# Fitting a two-helix minibinder to L-rhamnose mutarotase

The surface that this binder covered on bacterial L-rhamnose mutarotase was largely helical. Small alanines and prolines lay beside a tryptophan and a threonine, with charged side chains and loops around the edges.

The target sequence: MQRMGMVIGIAPDRIAEYKTLHAAVWPQVLARLTAAHVGNYSIFLREPENLLFGYWEYHGEDFEADMAAIAADPETQRWWTFCAPCQQPLASRAEGEHWAMMEQVFYLA

The starting binder, 65 residues long: SARERYRRALIARIPNSRATLDEYFERNPAGADPEGAERLIEFFLSQVLNGRRAYRRAIERERRR

Structure prediction before any mutation:
């Protein structure tokens, strides 16, 4: 099991749209996340810095395959066409990242 | 064009993405939201190539701790 924290910017004029979308995430999108062994997925918004902080727990054995299965789903792809335009990737992200991955520096069970 | 090159790259690597991208650009004609379109293409590319690299790096860091 892997605890993953991630951060991305959000366009200020897209915050309301993003919150509306995430108040009713499409059921097939949720099902694909669950099928990919993702659980305890939360997204936090911080204004006025306009950052989204994601946290999830991955319980699978092949992360690449699980993420590829999500990416292949047409309903999930359609969902992303609404969400991704709202997001503003950080300049400091590693090569090839969209959400910037964060280092875990503390854990208490 | 740049948009066409990116579209071809995504279609080749992400199953079912042709119909999805065609629908998005029909909904968002050229010039309507150029920054949003760029973010979408970049996001899709990250879901195939970059997710793997990010995950592999996270595992390597954990093994070194």

All structures and outcomes here came from a structural model, so they are plausible predictions that no experiment has checked.

At the outset, the binder's first helix ran along the target from A72 to F82, while its second reached the target's W80, A84, P85 and the loop around G96. Each trial made one or two replacements in the incumbent, the best design up to that point.

## 1. R13I + T20A

The double replacement R13I + T20A scored above the starting design and became the incumbent. Both sites lay in the binder's first helix. R13 had made no steady contact, whereas I13 rested against the target's A71, a nonpolar partner suited to isoleucine. At position 20, alanine gave up threonine's hydrogen bond to the target's Q77 but stayed packed against Q77 and R78. Nearby, binder R27 gained a hydrogen bond to the backbone of target T81. This trial alone could not divide the credit.

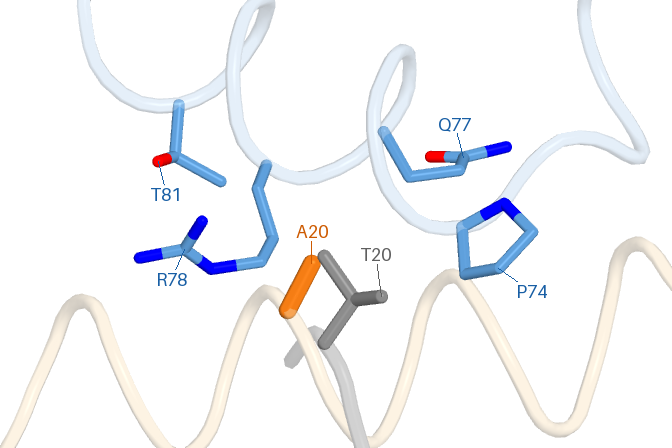
T20A beside target P74, Q77, R78 and T81, with the old side chain in gray, the new one in orange and target residues in blue. Throughout, dashed lines are the polar contacts of just the one model drawn; a bond that most other predictions lack is treated as absent in the text.

## 2. R27Y

R27Y left computed binding about level, and the incumbent stayed. Late in the first helix, the arginine had hydrogen-bonded to both the side chain and backbone of the target's T81 and leaned on F82. Tyrosine kept none of this. New contacts elsewhere, including a salt bridge from binder R52 to target E95, may have compensated.

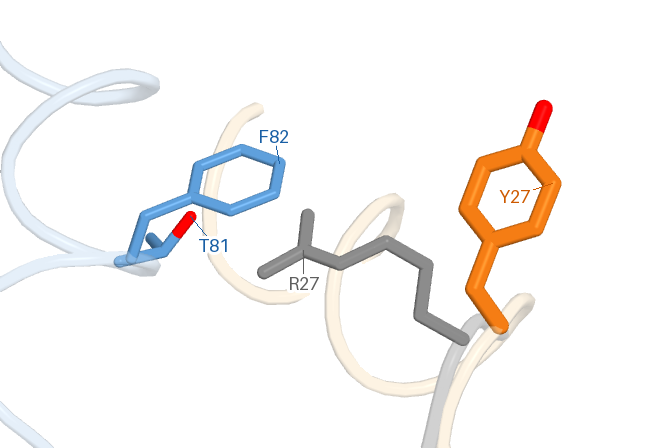
R27Y with target T81 and F82.

## 3. R39E

With R39E, computed binding went down, so the arginine was kept. From the second helix it had hydrogen-bonded to the backbone of the target's P85 and touched P85 and Q88, although it sat near the like charge of target R14. Glutamate touched only the target's P89, and the binder shifted. Arginine's reach and hydrogen bond apparently mattered more than relief from that repulsion.

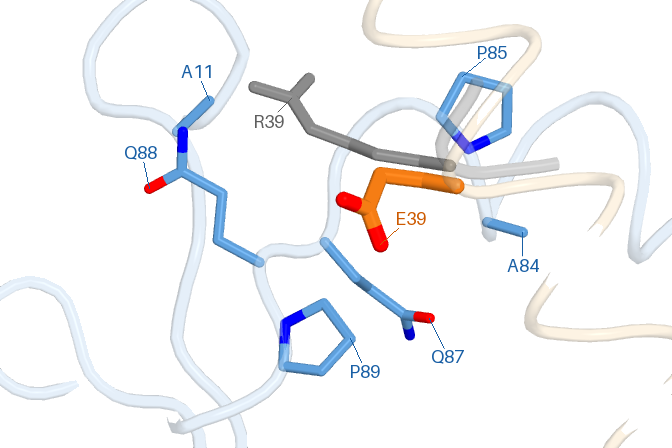
R39E among target A11, A84, P85, Q87, Q88 and P89.

## 4. F25Y + L49R

F25Y + L49R was superior by the score, and both replacements were carried forward. Neither position, one in each helix, touched the target steadily before or after, though binder S17 gained a hydrogen bond to target Q77. More polar side chains may have suited the binder's surface, but the contacts offered no direct explanation.

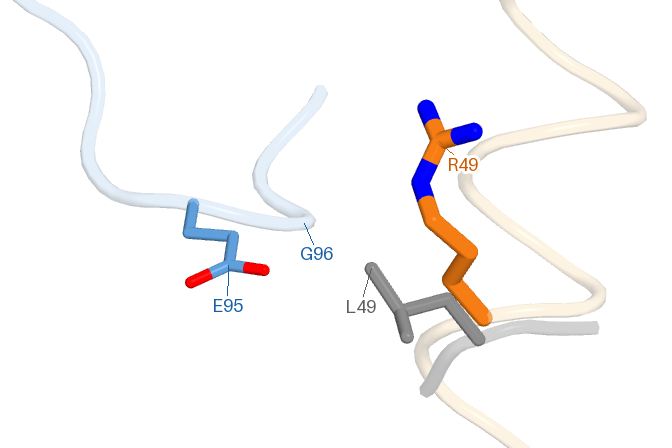
L49R near target E95 and G96.

## 5. N16M + R57D

N16M + R57D scored far below the incumbent and was dropped. The variant could not be placed reliably on the target. Previously, binder N16 had hydrogen-bonded to the backbone of target A72 and touched P74, while binder R57 had formed a salt bridge with target E64. Methionine lacked the amide for that hydrogen bond, and aspartate would have faced another negative charge. Either or both could have been responsible.

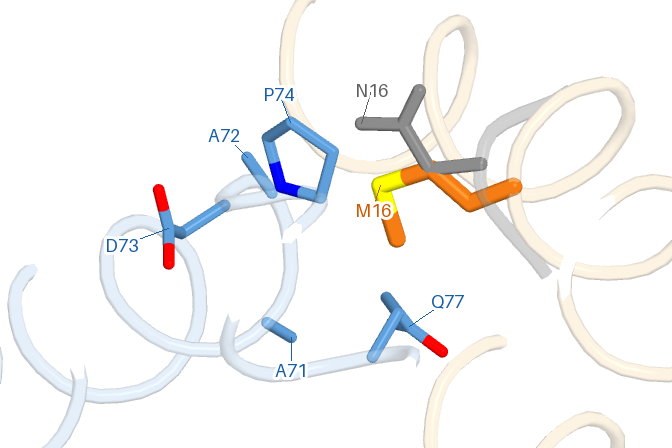
N16M, laid onto the earlier design's pose, with target A71, A72, D73, P74 and Q77.

## 6. G51A

G51A was predicted to stabilize the complex and joined the incumbent. Neither residue made steady contact with the target from this second-helix position. Since alanine generally favors a helix more than flexible glycine does, the gain plausibly came from a firmer binder.

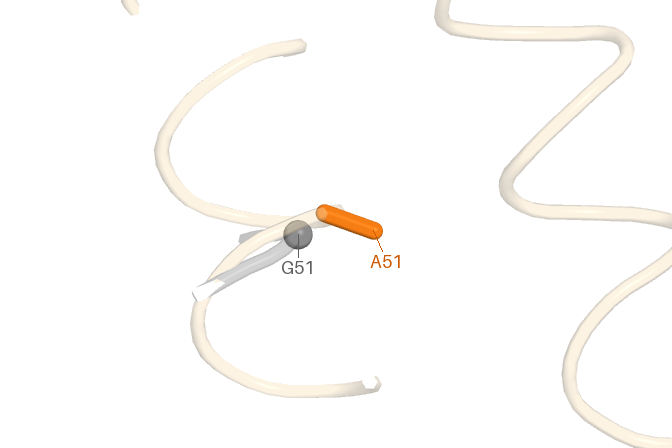
G51A, with no target residue close enough to be drawn.

## 7. R27F

Computed binding went down sharply with R27F, which was rejected. Phenylalanine lost arginine's hold on the target's T81 and F82. Elsewhere, binder Y6 lost its hydrogen bond to the backbone of target A65, and binder A20 parted from target R78. Tyrosine had surrendered the same local contacts at no evident cost, so their loss alone could not explain the drop. The missing hydroxyl or the more distant changes may have made the difference.

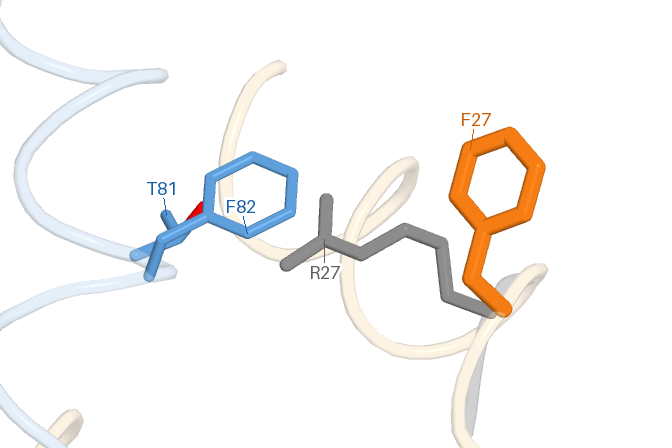
R27F with target T81 and F82.

## 8. S17I + L40V

The pair S17I + L40V was far inferior by the score and was set aside. Binder S17 had only grazed target Q77, and isoleucine found no steady partner. Valine at position 40 kept leucine's contact with target T81 and added P85, but the binder's R5 and Y6 lost contacts with the target's D66, D62 and E64. Both new side chains branched close to the backbone, a shape that may have unsettled the helices, although their effects were not separated.

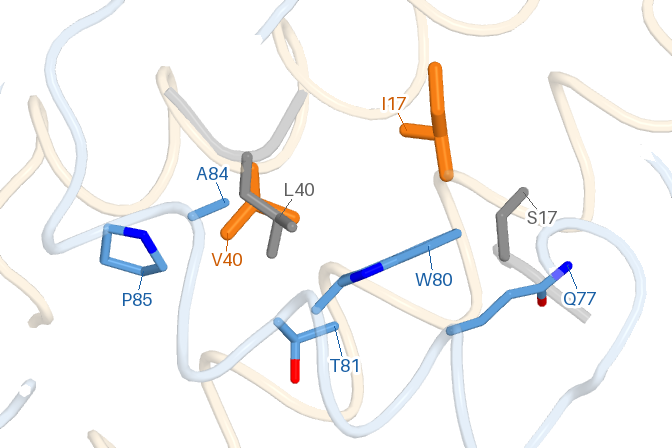
L40V and S17I with target Q77, W80, T81, A84 and P85.

## 9. A12M

A12M scored below the incumbent, and alanine stayed. Its methyl group had sat against the target's A72, which the longer methionine hardly reached. Contacts with target Q77 were rearranged, with binder Q47 losing its hydrogen bond there as I13 and S17 gained backbone ones. A small residue probably let the first helix settle more comfortably.

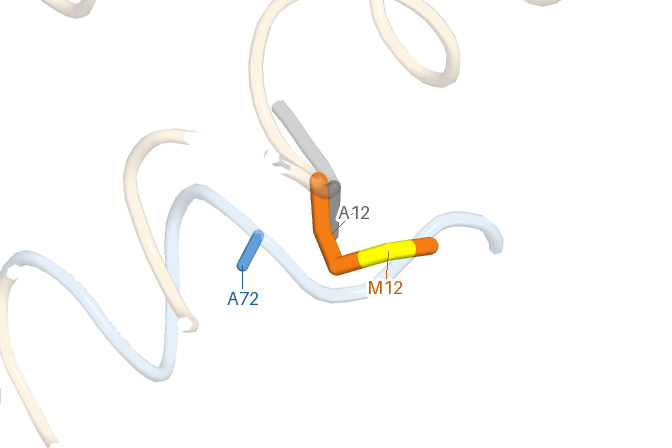
A12M beside target A72.

## 10. Y6R + A20N

Y6R + A20N was predicted to destabilize the complex greatly and was discarded. No dependable binding arrangement emerged. Binder Y6 had lain against the target's E64 and A65, with hydrogen bonds to D62 and the A65 backbone, while binder A20 had fitted against target Q77 and R78. Losing the ring, crowding position 20, or both might have dislodged the first helix.

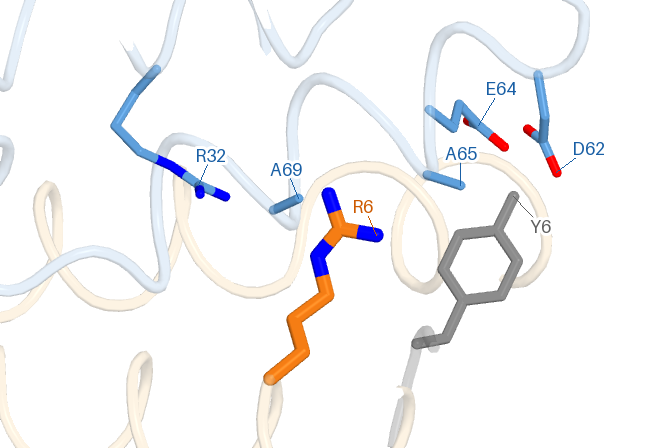
Y6R, laid onto the earlier design's pose, with target R32, D62, E64, A65 and A69.

## 11. A20L + F43Y

With A20L + F43Y, computed binding went down steeply, and the incumbent stood. The variant's position on the target was uncertain. Leucine added bulk where alanine had met the target's Q77 and R78. Tyrosine added a polar hydroxyl where binder F43 had nestled among target W80, A84 and H98. Either site may have lacked room, but the pair left that question open.

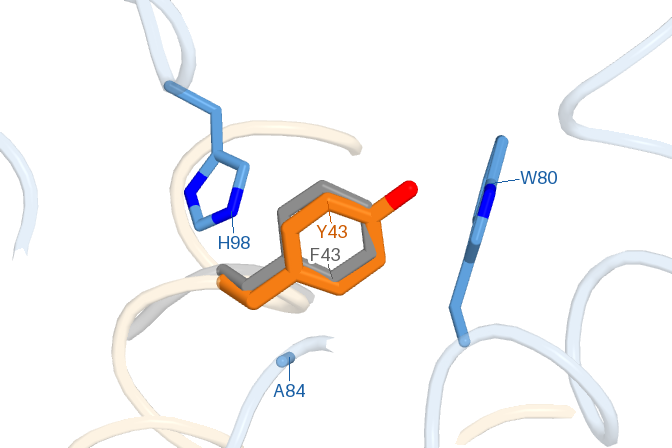
F43Y with target W80, A84 and H98.

## 12. S46G

S46G scored about even with the incumbent and was not adopted. This second-helix serine had only brushed the target's G96, and glycine made no steady contact, while binder R53 gained a salt bridge with target E95. The serine side chain seemed to contribute little on balance.

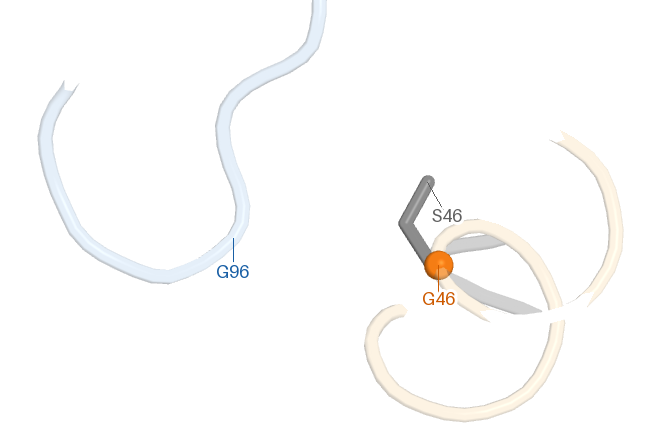
S46G near target G96.

## 13. I13A

By the score, I13A was inferior, so isoleucine remained. It had covered the target's A71 and A72, whereas alanine made only glancing contact with target Q77. A single methyl group was probably too short to reach that nonpolar patch.

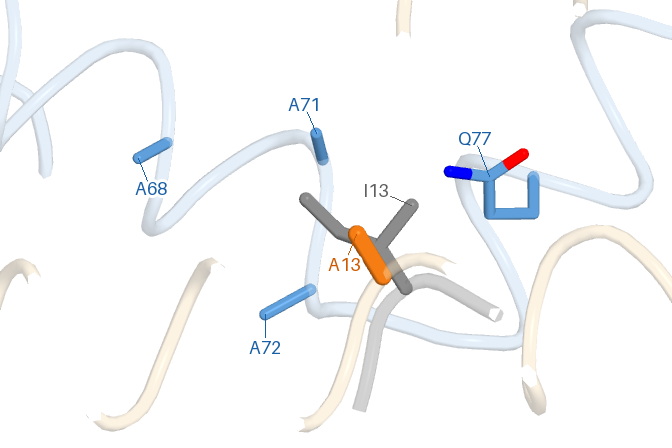
I13A with target A68, A71, A72 and Q77.

## 14. I13R + Y25F

I13R + Y25F, which restored two starting residues, scored below the incumbent and was not kept. Arginine merely skimmed the target's A71, A72 and Q77, and neighboring binder A12 lost its contact with A72. Position 25 had no steady partner in either form. The contacts pointed toward position 13, without excluding a role for 25.

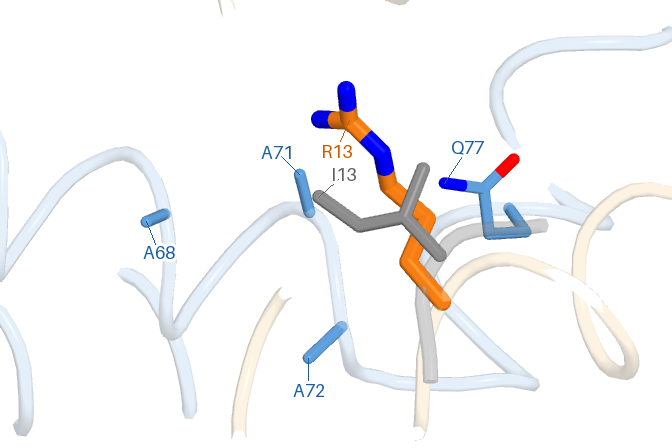
I13R with target A68, A71, A72 and Q77.

## 15. P15R

Computed binding went up greatly with P15R, and this variant became the incumbent. Neither the proline, by this stage, nor the arginine touched the target steadily, and a salt bridge from binder R5 to target D66 was lost, so the contacts did not explain the gain. The likelier cause lay within the first helix. Proline, lacking a backbone amide hydrogen, tends to interrupt helices, and its removal may have given the neighboring interface residues a more regular support.

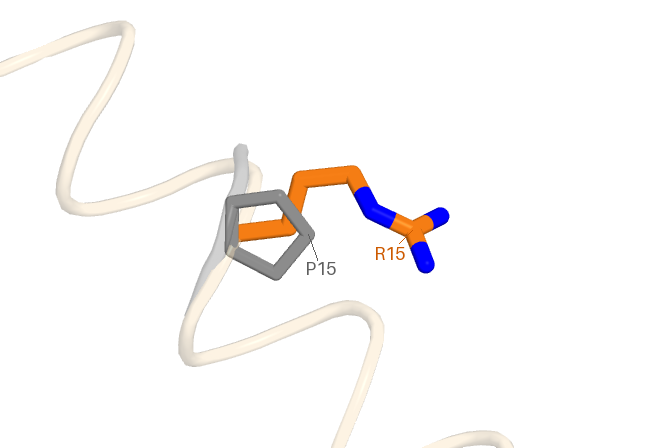
P15R, with no target residue close enough to be drawn.

## 16. R27P + R57N

R27P + R57N scored far below the new incumbent and was rejected. Proline lost arginine's contacts with the target's T81 and F82, and may have distorted the helix, where binder E23 stopped packing against target R78. In the second helix, neutral asparagine reduced the salt bridge with target E64 to a faint touch. Each replacement removed an attachment, so neither could be blamed alone.

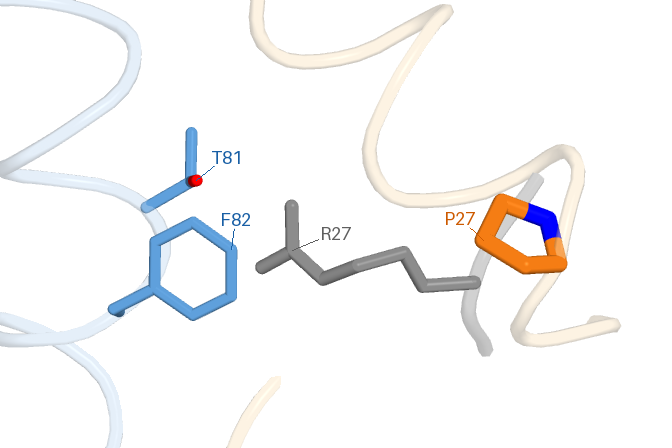
R27P with target T81 and F82.

## 17. I13R

On its own, I13R was predicted to destabilize the complex, and isoleucine was retained. Arginine still met the target's A71 but lost A72, while binder Y6, A12 and N16 lost packing against target A65, A72 and P74, respectively. This isolated the value of isoleucine, whose compact nonpolar bulk seemed to seat the helix better than either a long charged chain or a small alanine.

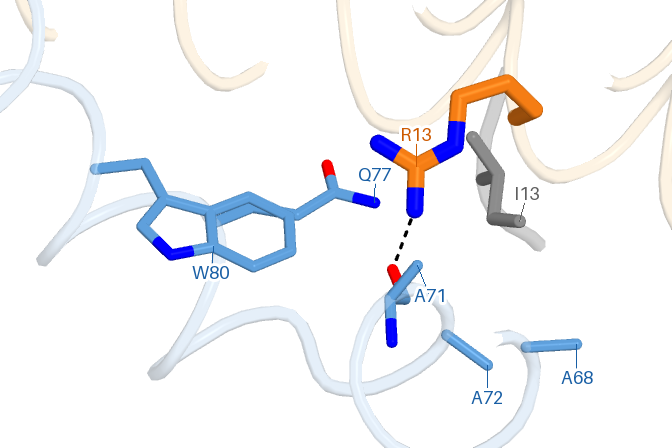
I13R with target A68, A71, A72, Q77 and W80.

## 18. L40R

L40R was far inferior by the score, leaving the incumbent unchanged. Arginine preserved leucine's contact with target T81 and added a hydrogen bond to Q77, while binder S46 lost its bond to the backbone of target G96. Placing a charge in the middle of the interface may have cost more than the new bond repaid.

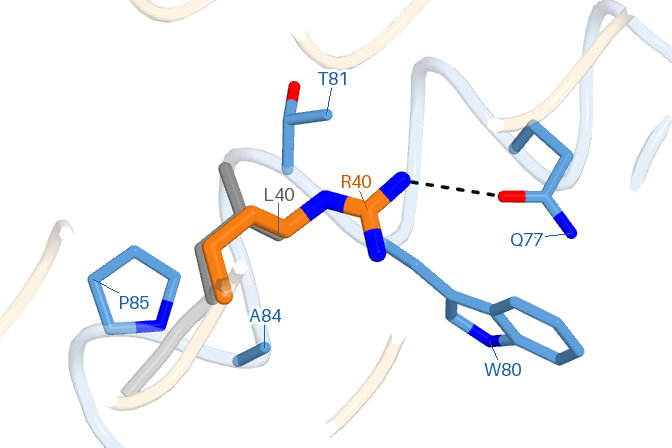
L40R with target Q77, W80, T81, A84 and P85.

## The final design and what the target favored

The best design overall came from trial 15. It carried R13I + P15R + T20A + F25Y + L49R + G51A and scored far above the start, with a confidently predicted interface.

Its sequence: SARERYRRALIAIIRNSRAALDEYYERNPAGADPEGAERLIEFFLSQVRNARRAYRRAIERERRR

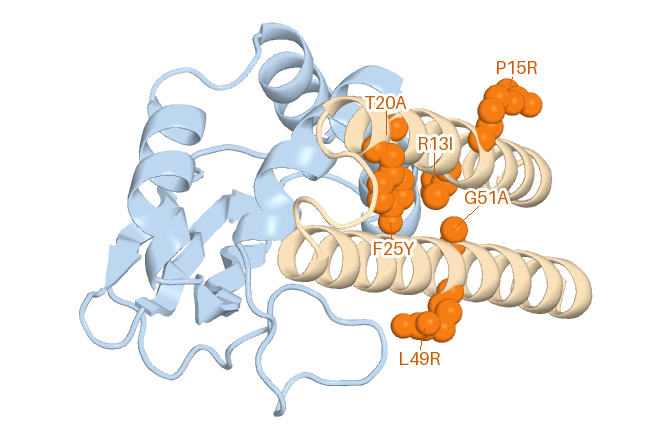
The whole final complex, with the target in pale blue, the binder in pale orange and side chains that differ from the start as orange spheres.

Along the binder's first helix, the predictions favored alanine at 12 and isoleucine at 13 against the target's A71 and A72 patch. They also appeared to favor tyrosine at 6 near target D62 and A65, asparagine at 16 for the A72 backbone, and a small residue at 20 against Q77 and R78, although those three positions changed only in pairs. At 27, arginine engaged target T81, and tyrosine was tolerated.

Along the second helix, the predictions favored arginine at 39 for the target's P85 backbone and leucine at 40 against T81. With less certainty, they favored phenylalanine at 43 beside target W80 and a positive charge at 57 opposite E64. Away from the interface, they preferred helix-friendly residues to proline at 15 and glycine at 51.

The clearest things to avoid, by these predictions, were methionine at 12, alanine or arginine at 13, phenylalanine at 27, glutamate at 39 and arginine at 40.